The surface this binder covers is a stretch of β-sheet on a group-specific protein from Bacillaceae. An exposed strand offers backbone hydrogen bonds along its edge, with polar, charged and hydrophobic side chains around it. The binder, an 87-residue miniprotein, lays its own last strand along that edge and rests its third helix on the sheet.

Target sequence: MKPKRPDKPNLPSIASPLAPPPPLPPVPPPAPPTPPSPIPIPPKFDPCIPIDLCGNIFIQEVLVQPVVLWELGENLTALATISIYNSESSTDPITIEINSNSTHLITVLPGNTNSYTSKYIKSVKILPSSSQNPIYVEGKYCITGRILEK

Starting binder: MKIHYRSEFLRPFFEKIEEFKTPEEIRKFFEENKESLKEAYLEYLKKNGLPILSDEELERRLNRMEKFLIKVIERGEDNATFVQVMN

The predicted pose of the binder on its target:
Amino acid sequence: MKPKRPDKPNLPSIASPLAPPPPLPPVPPPAPPTPPSPIPIPPKFDPCIPIDLCGNIFIQEVLVQPVVLWELGENLTALATISIYNSESSTDPITIEINSNSTHLITVLPGNTNSYTSKYIKSVKILPSSSQNPIYVEGKYCITGRILEK
Amino acid sequence: MKIHYRSEFLRPFFEKIEEFKTPEEIRKFFEENKESLKEAYLEYLKKNGLPILSDEELERRLNRMEKFLIKVIERGEDNATFVQVMN
Repeated sequence: MKPKRPDKPNLPSIASPLAPPPPLPPVPPPAPPTPPSPIPIPPKFDPCIPIDLCGNIFIQEVLVQPVVLWELGENLTALATISIYNSESSTDPITIEINSNSTHLITVLPGNTNSYTSKYIKSVKILPSSSQNPIYVEGKYCITGRILEK
Repeated sequence: MKIHYRSEFLRPFFEKIEEFKTPEEIRKFFEENKESLKEAYLEYLKKNGLPILSDEELERRLNRMEKFLIKVIERGEDNATFVQVMN
């Protein structure tokens, strides 16, 4: 006979036995220093000048001359990452010239993204193709980094 | 949308294009200005010594530009760089 109101002893401990692996901690980037002064005194150091820009690329002609996407003035360079996306809608690759102490080329096929990180970058240009035929490129570029004084 | 252009044939229209915020506005612009845009494109080709395009190819290229601008707006982006032949 049931002597009393039974508690249900069959409480399955809902062990979610899934312990997902801990997410990798993000690698903290070194942050530029924030000026700490609450008093209106001019800063004694030059602040970091960041670069964070993107643009869209649209080409449907014969490209006969380089196209400057981005260029710094005299005596300025950058530590930056250049990212170039060529859309799957494009029919042609795009070649990008990245000038620093040396010249670096990236060729990006339709549907792909290539990136390049370096110091002392001075300019980013689209190069003309060797073909005399019109090309079709839809794309995007992004430049992320900071200005360096030489 | 800010337009950083490399093509002169759209220059007379850039201020108007920069005001558009929806794909429908882009479609309406290209529909309403189709002949003016074809004339501007043809004049640009002549001035730069580029191959003269047929009416069909002019329309194809304008359609590509329209679709591209719609993609830029749909992505929520506010910058477009048109890179065409530059002298």

The structures and binding effects here are all model predictions, so experiments might tell a different story. Every swap is in the binder, and we compare each variant with the current lead, which at first is the starting design.

We begin with p.Phe68Tyr + p.Glu77Phe. Compared with the current lead, this variant shows a large predicted loss of affinity. In the lead, Phe68 on helix 3 lies against the target's Asn56, Phe58 and Glu138, while Glu77, in the following loop, hydrogen-bonds to target Asn56 and forms a salt bridge with Lys140. Phenylalanine can make neither polar link, and tyrosine's hydroxyl may fit poorly, but the variant has no reliable pose in which to check.

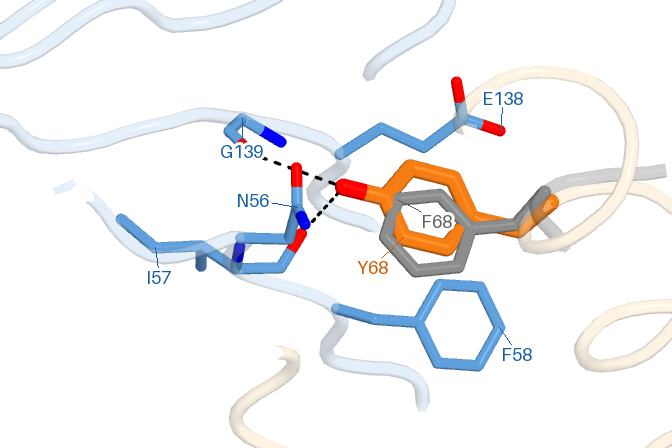
The p.Phe68Tyr swap near target Asn56, Phe58 and Glu138, with the old side chain gray, the new one orange and target residues blue. The close-ups each come from a single predicted structure, whose polar contacts are dashed; some don't hold up in repeat predictions, and the text doesn't count them.

Next is p.Arg64Lys + p.Glu77Asp + p.Gln84Ile against the current lead: in predicted binding, advantage to the variant. On helix 3, Lys64 keeps only target Tyr136, where arginine also reached Phe58 and Gln60. Asp77 preserves both of glutamate's links. On the last strand, Gln84 only grazed the target, whereas Ile84 pairs its backbone with target Phe58 and Gln60 and nestles against Ile59 and Val67. Isoleucine suits strands and hydrophobic neighbors, though no swap is isolated here. All three go forward.

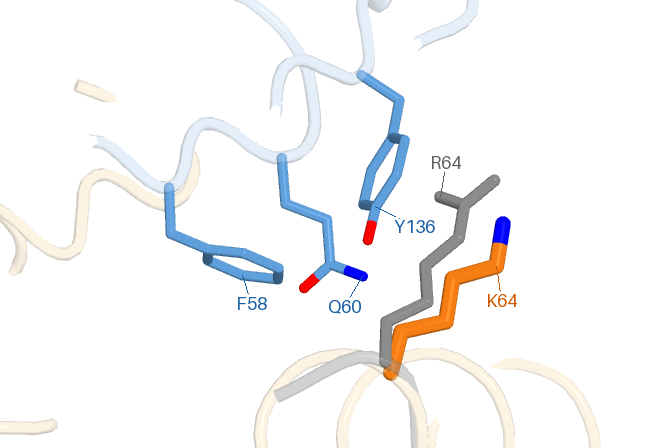
The p.Arg64Lys swap beside target Phe58, Gln60 and Tyr136.

For p.Ala80Glu + p.Phe82Val, the predicted effect on binding is favorable. Loop residue 80 trades a backbone bond with target Asn56 for contact with Cys54 and a salt bridge to Lys140. Strand residue 82 gives up its backbone pairing and its contacts with target Val67, Leu69 and Tyr141, and now just brushes Asn56. The strand appears to slide by one residue, with Val83 and Val85 taking over the pairing, perhaps in a better fit. This becomes the current lead.

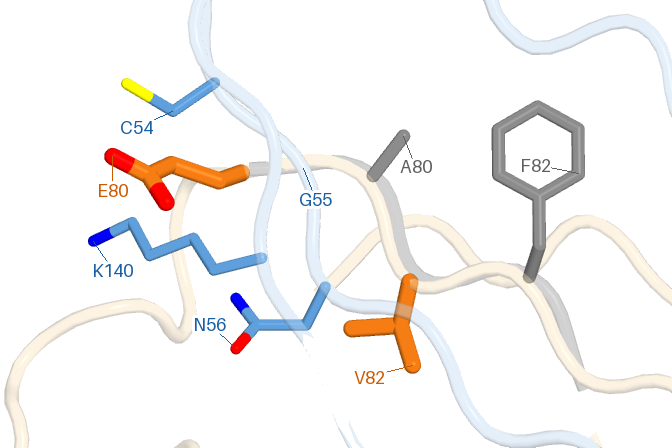
The p.Phe82Val and p.Ala80Glu swaps near target Cys54, Asn56 and Lys140, with the old binder laid onto the new pose.

The binder carrying p.Arg6Tyr + p.Glu80Leu + p.Val85Ala shows a loss of predicted affinity relative to that lead. Arg6, in a loop near the N-terminus, bonded to the backbone of target Pro66 and touched Val67; tyrosine finds no lasting contact. Leu80 still meets target Cys54 but cannot form the salt bridge. Ala85 keeps its backbone pairing and target Ile59, yet no longer reaches Glu61 or Val67. Any of these losses could contribute, and the lead stands.

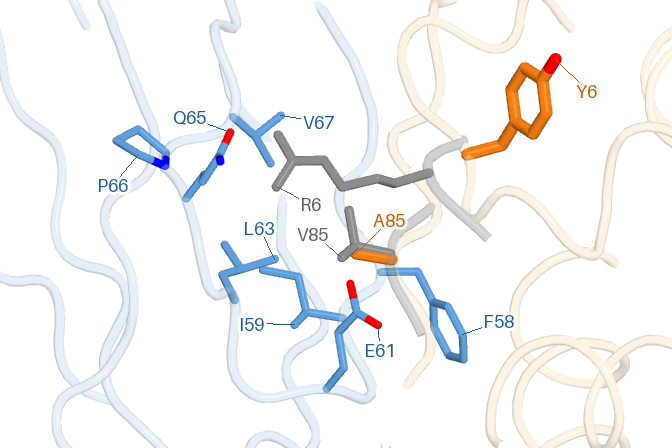
The p.Val85Ala and p.Arg6Tyr swaps near target Ile59, Glu61, Pro66 and Val67.

Now p.Tyr5Ser + p.Val83Ile against the current lead: the predicted advantage goes to the variant. Loop residue 5 has no stable target contact before or after. Strand residue 83 keeps its backbone bonds to target Asn56 and Phe58, and isoleucine's extra carbon brings it against Leu69 and Tyr141. Filling that hydrophobic patch is a plausible explanation, though the serine may also matter. We carry both swaps forward.

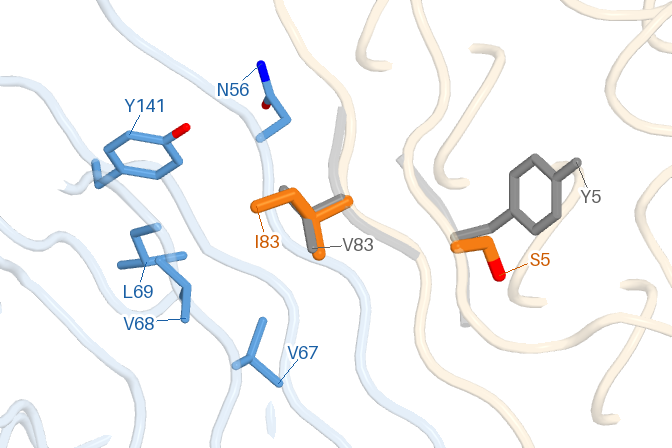
The p.Val83Ile and p.Tyr5Ser swaps, shown with target Asn56, Val67, Leu69 and Tyr141.

With p.Arg6Asp + p.Met65Leu + p.Met86Asp, the computed effect is strongly unfavorable. In this lead, Arg6 forms a salt bridge with target Glu61 as well as its bond to Pro66, and aspartate loses both. Leu65 on helix 3 keeps methionine's contact with target Phe58, but strand residue 86 leaves that ring and only skims Glu61. The pose shifts, possibly because the new negative charges sit badly near a glutamate. We keep the lead.

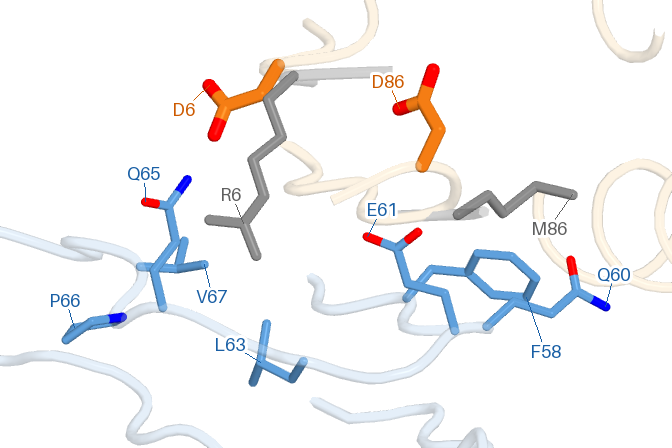
The p.Arg6Asp and p.Met86Asp swaps near target Phe58, Glu61 and Pro66.

Compared with the current lead, p.Arg6Val + p.Ile84Met + p.Val85Tyr shows a steep drop in predicted affinity. Val6 loses arginine's polar links and only grazes target Gln65. Met84 rests on target Phe58, as isoleucine now does. Tyr85 keeps the backbone pairing and target Ile59, but exchanges Glu61 and Val67 for Leu63, while binder Ile83 loses Tyr141. The ring may be too bulky here, though the missing arginine could matter as much. The variant is dropped.

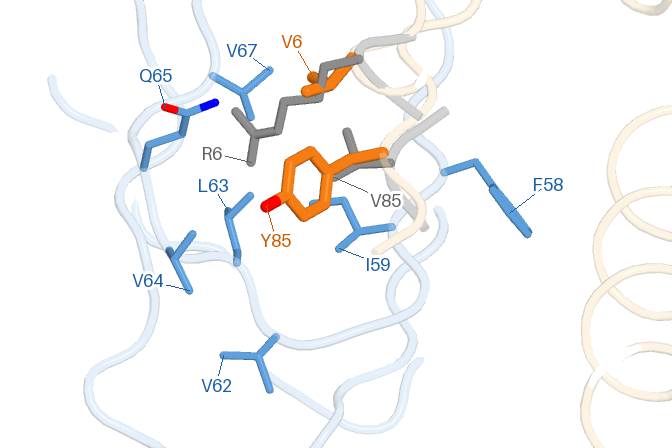
The p.Val85Tyr and p.Arg6Val swaps near target Ile59, Leu63, Gln65 and Val67.

Take p.Phe68Ile + p.Ile84Pro + p.Val85Ala against the current lead: in modelled binding, the lead wins by a wide margin. No trustworthy pose emerges, so we can only reason from chemistry. Isoleucine lacks the broad ring that spanned target Asn56, Ile57, Phe58 and Glu138. Proline tends to distort a strand, and here it sits between residues that pair with the target. Alanine offers less to target Ile59 and Val67.

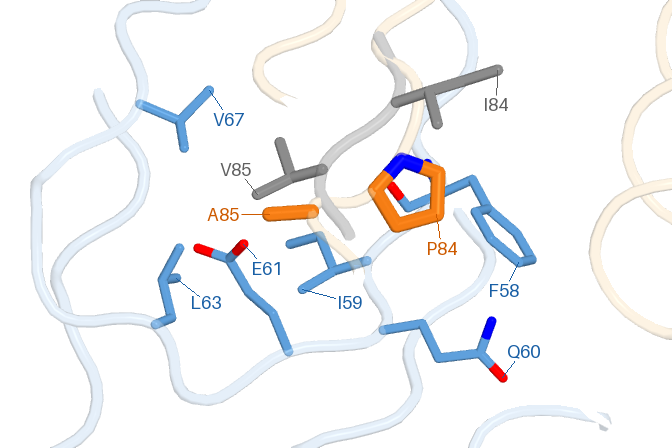
The p.Val85Ala and p.Ile84Pro swaps near target Phe58, Ile59 and Val67, with the variant laid onto the earlier design's pose.

For p.Leu53Tyr + p.Glu80Asn, we see essentially no predicted effect. Loop residue 53 makes no lasting target contact in either form. Asn80 touches target Cys54 just as glutamate does, and since Glu80 shows no salt bridge in this lead, its charge may be dispensable. The lead stays.

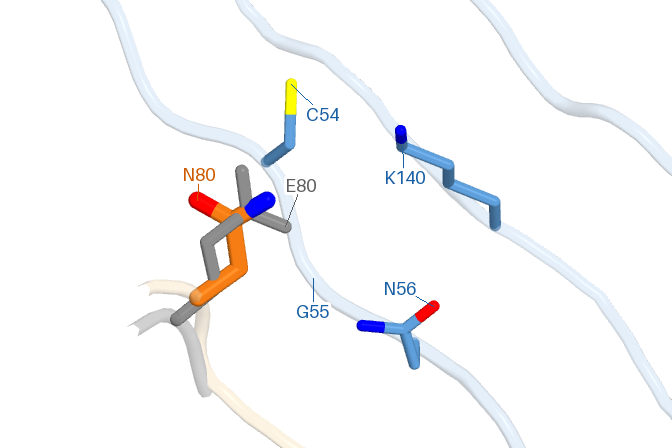
The p.Glu80Asn swap beside target Cys54, Asn56 and Lys140.

The binder carrying p.Ile83Val + p.Asn87Tyr shows little change in predicted affinity from the current lead. Val83 holds its backbone bonds and target Leu69 but loses Tyr141. At the C-terminus, Asn87 paired with the backbone of target Gln60 and bonded to Glu61; tyrosine loses the former, stays with Glu61 and adds Val62. Gains and losses may cancel, or both may be small. Neither swap is kept.

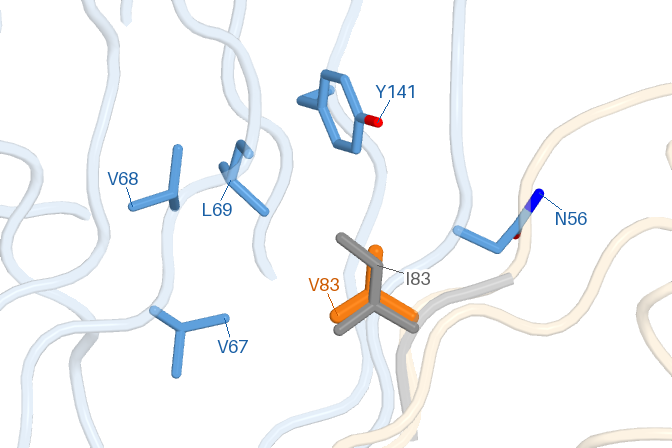
The p.Ile83Val swap beside target Val67, Leu69 and Tyr141.

Then p.Lys64Gln + p.Asn87His against the current lead: a predicted tie. Gln64 keeps target Tyr136, adds Phe58 and hydrogen-bonds to Gln60. His87 reproduces asparagine's links to target Gln60 and Glu61. The added contacts bring no evident benefit, which suggests some latitude at these positions, and the lead is unchanged.

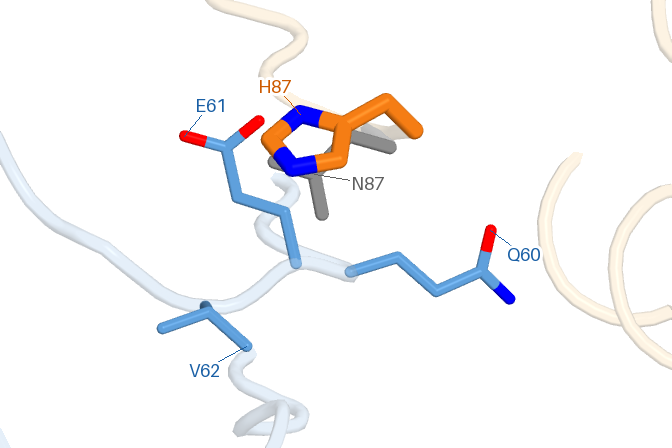
The p.Asn87His swap beside target Gln60, Glu61 and Val62.

With p.Arg75Asn + p.Ile83Val, the computed effect is about neutral. Arg75 on helix 3 hydrogen-bonded to target Asn56, and the shorter asparagine no longer does. Val83 again keeps target Leu69 and loses Tyr141. Neither lost contact seems essential, which cautions us against crediting isoleucine alone for the earlier gain. We stay with the lead.

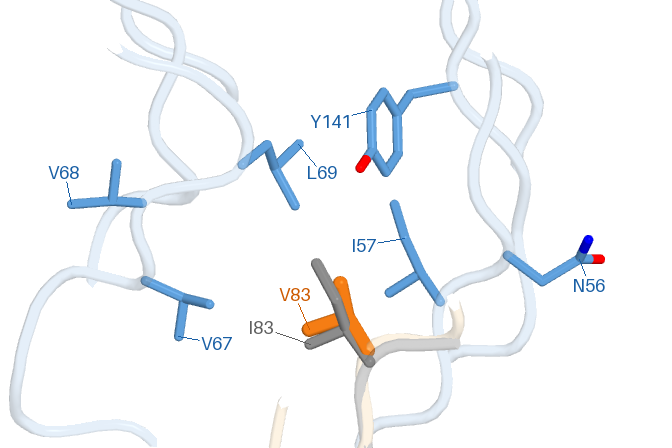
The p.Ile83Val swap with target Asn56, Leu69 and Tyr141.

Relative to the current lead, p.Lys71Tyr + p.Asn87Tyr shows a loss of predicted affinity. Lys71 on helix 3 formed a salt bridge with target Glu138, and tyrosine leaves the interface. Tyr87 lies against target Glu61 and Val62, without asparagine's hydrogen bond to Glu61. Binder Arg75 also comes close to the like charge of target Lys140. Because Tyr87 was tolerated in another combination, the lost salt bridge is the likelier cause. The lead holds.

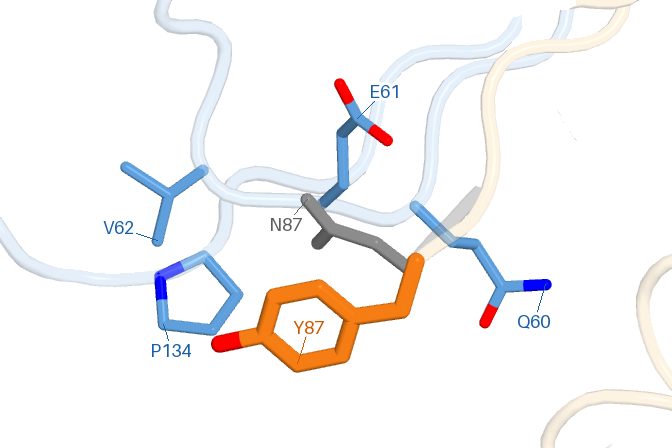
The p.Asn87Tyr swap near target Gln60, Glu61 and Val62.

Consider p.Phe68Lys + p.Lys71Arg + p.Asp77Ala against the current lead: a large predicted advantage to the lead. Lys68 loses target Ile57 but gains a hydrogen bond to Asn56 and a salt bridge to Glu138, and Arg71 keeps its own bridge to that glutamate. Ala77 abandons target Asn56 and Lys140. The new polar links apparently cannot make up for losing the ring, the acid, or both.

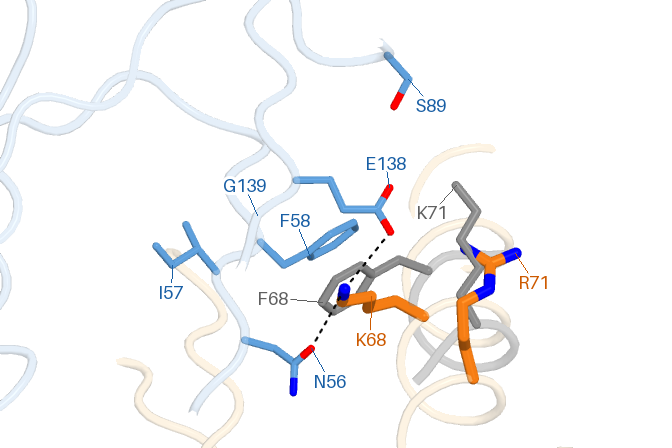
The p.Phe68Lys and p.Lys71Arg swaps near target Asn56, Phe58 and Glu138.

For p.Ser7Asn + p.Met65Leu + p.Met86Ser, there is no appreciable predicted effect. Loop residue 7 remains without a stable contact, and Leu65 still covers target Phe58. Ser86 leaves that ring and hydrogen-bonds to target Gln60 instead. This suggests that the aspartates, more than Leu65, explain the earlier loss with that leucine. The lead is retained.

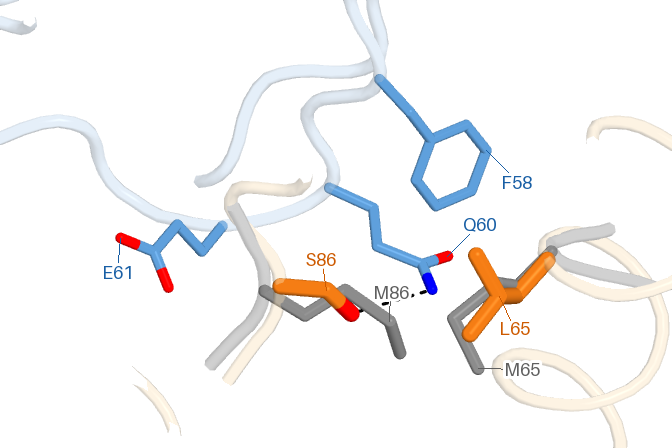
The p.Met86Ser and p.Met65Leu swaps beside target Phe58, Gln60 and Glu61.

Compared with the current lead, p.Val72Glu + p.Arg75Tyr shows a large loss of predicted affinity. On helix 3, Glu72 keeps valine's contact with target Asn56 and adds a hydrogen bond, while Tyr75 loses its hold on that residue. Binder Asp77 also loses both Asn56 and Lys140. Since Arg75 was replaceable earlier, the new acid or the bulky ring may be unsettling the neighboring loop. These swaps are not kept.

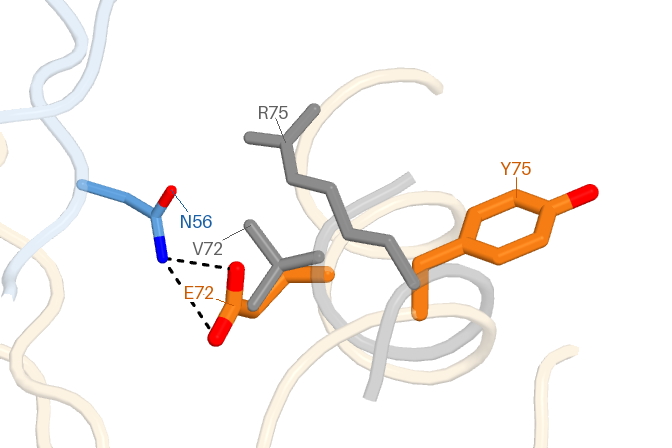
The p.Val72Glu and p.Arg75Tyr swaps beside target Asn56.

The best design overall therefore carries p.Tyr5Ser + p.Arg64Lys + p.Glu77Asp + p.Ala80Glu + p.Phe82Val + p.Val83Ile + p.Gln84Ile. It is predicted to bind far better than the start, with a confidently modelled interface.

Final binder: MKIHSRSEFLRPFFEKIEEFKTPEEIRKFFEENKESLKEAYLEYLKKNGLPILSDEELERRLNKMEKFLIKVIERGDDNETVIIVMN

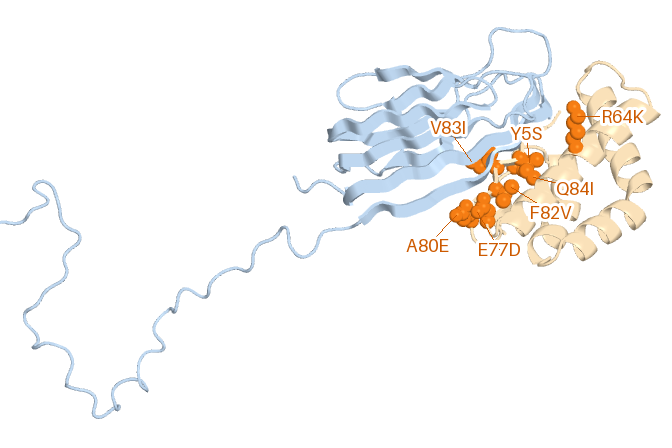
The whole final complex, with the target pale blue, the binder pale orange and side chains that differ from the start as orange spheres.

So what does this target want? The predictions favor an unbroken binder strand paired with target Asn56, Phe58 and Gln60. On it, they favor branched hydrophobic side chains: isoleucine or valine at 83 toward target Leu69, and valine at 85 toward Ile59 and Val67. From helix 3, they favor Phe68 over target Phe58, a hydrophobic residue at 65 beside it, and Val72 against Asn56. Around this core they favor complementary charges: binder Arg6 for target Glu61, a positive residue at 71 for Glu138, and an acid at 77 for Lys140. Binder positions 64, 80, 86 and 87 accept some variety.

The predictions disfavor variants with proline in the strand, alanine or tyrosine at 85, aspartates near target Glu61, glutamate at 72 alongside tyrosine at 75, or a replacement for Arg6 or Phe68. Those swaps always came with others, so treat each as a likely hazard whose individual cost is unknown.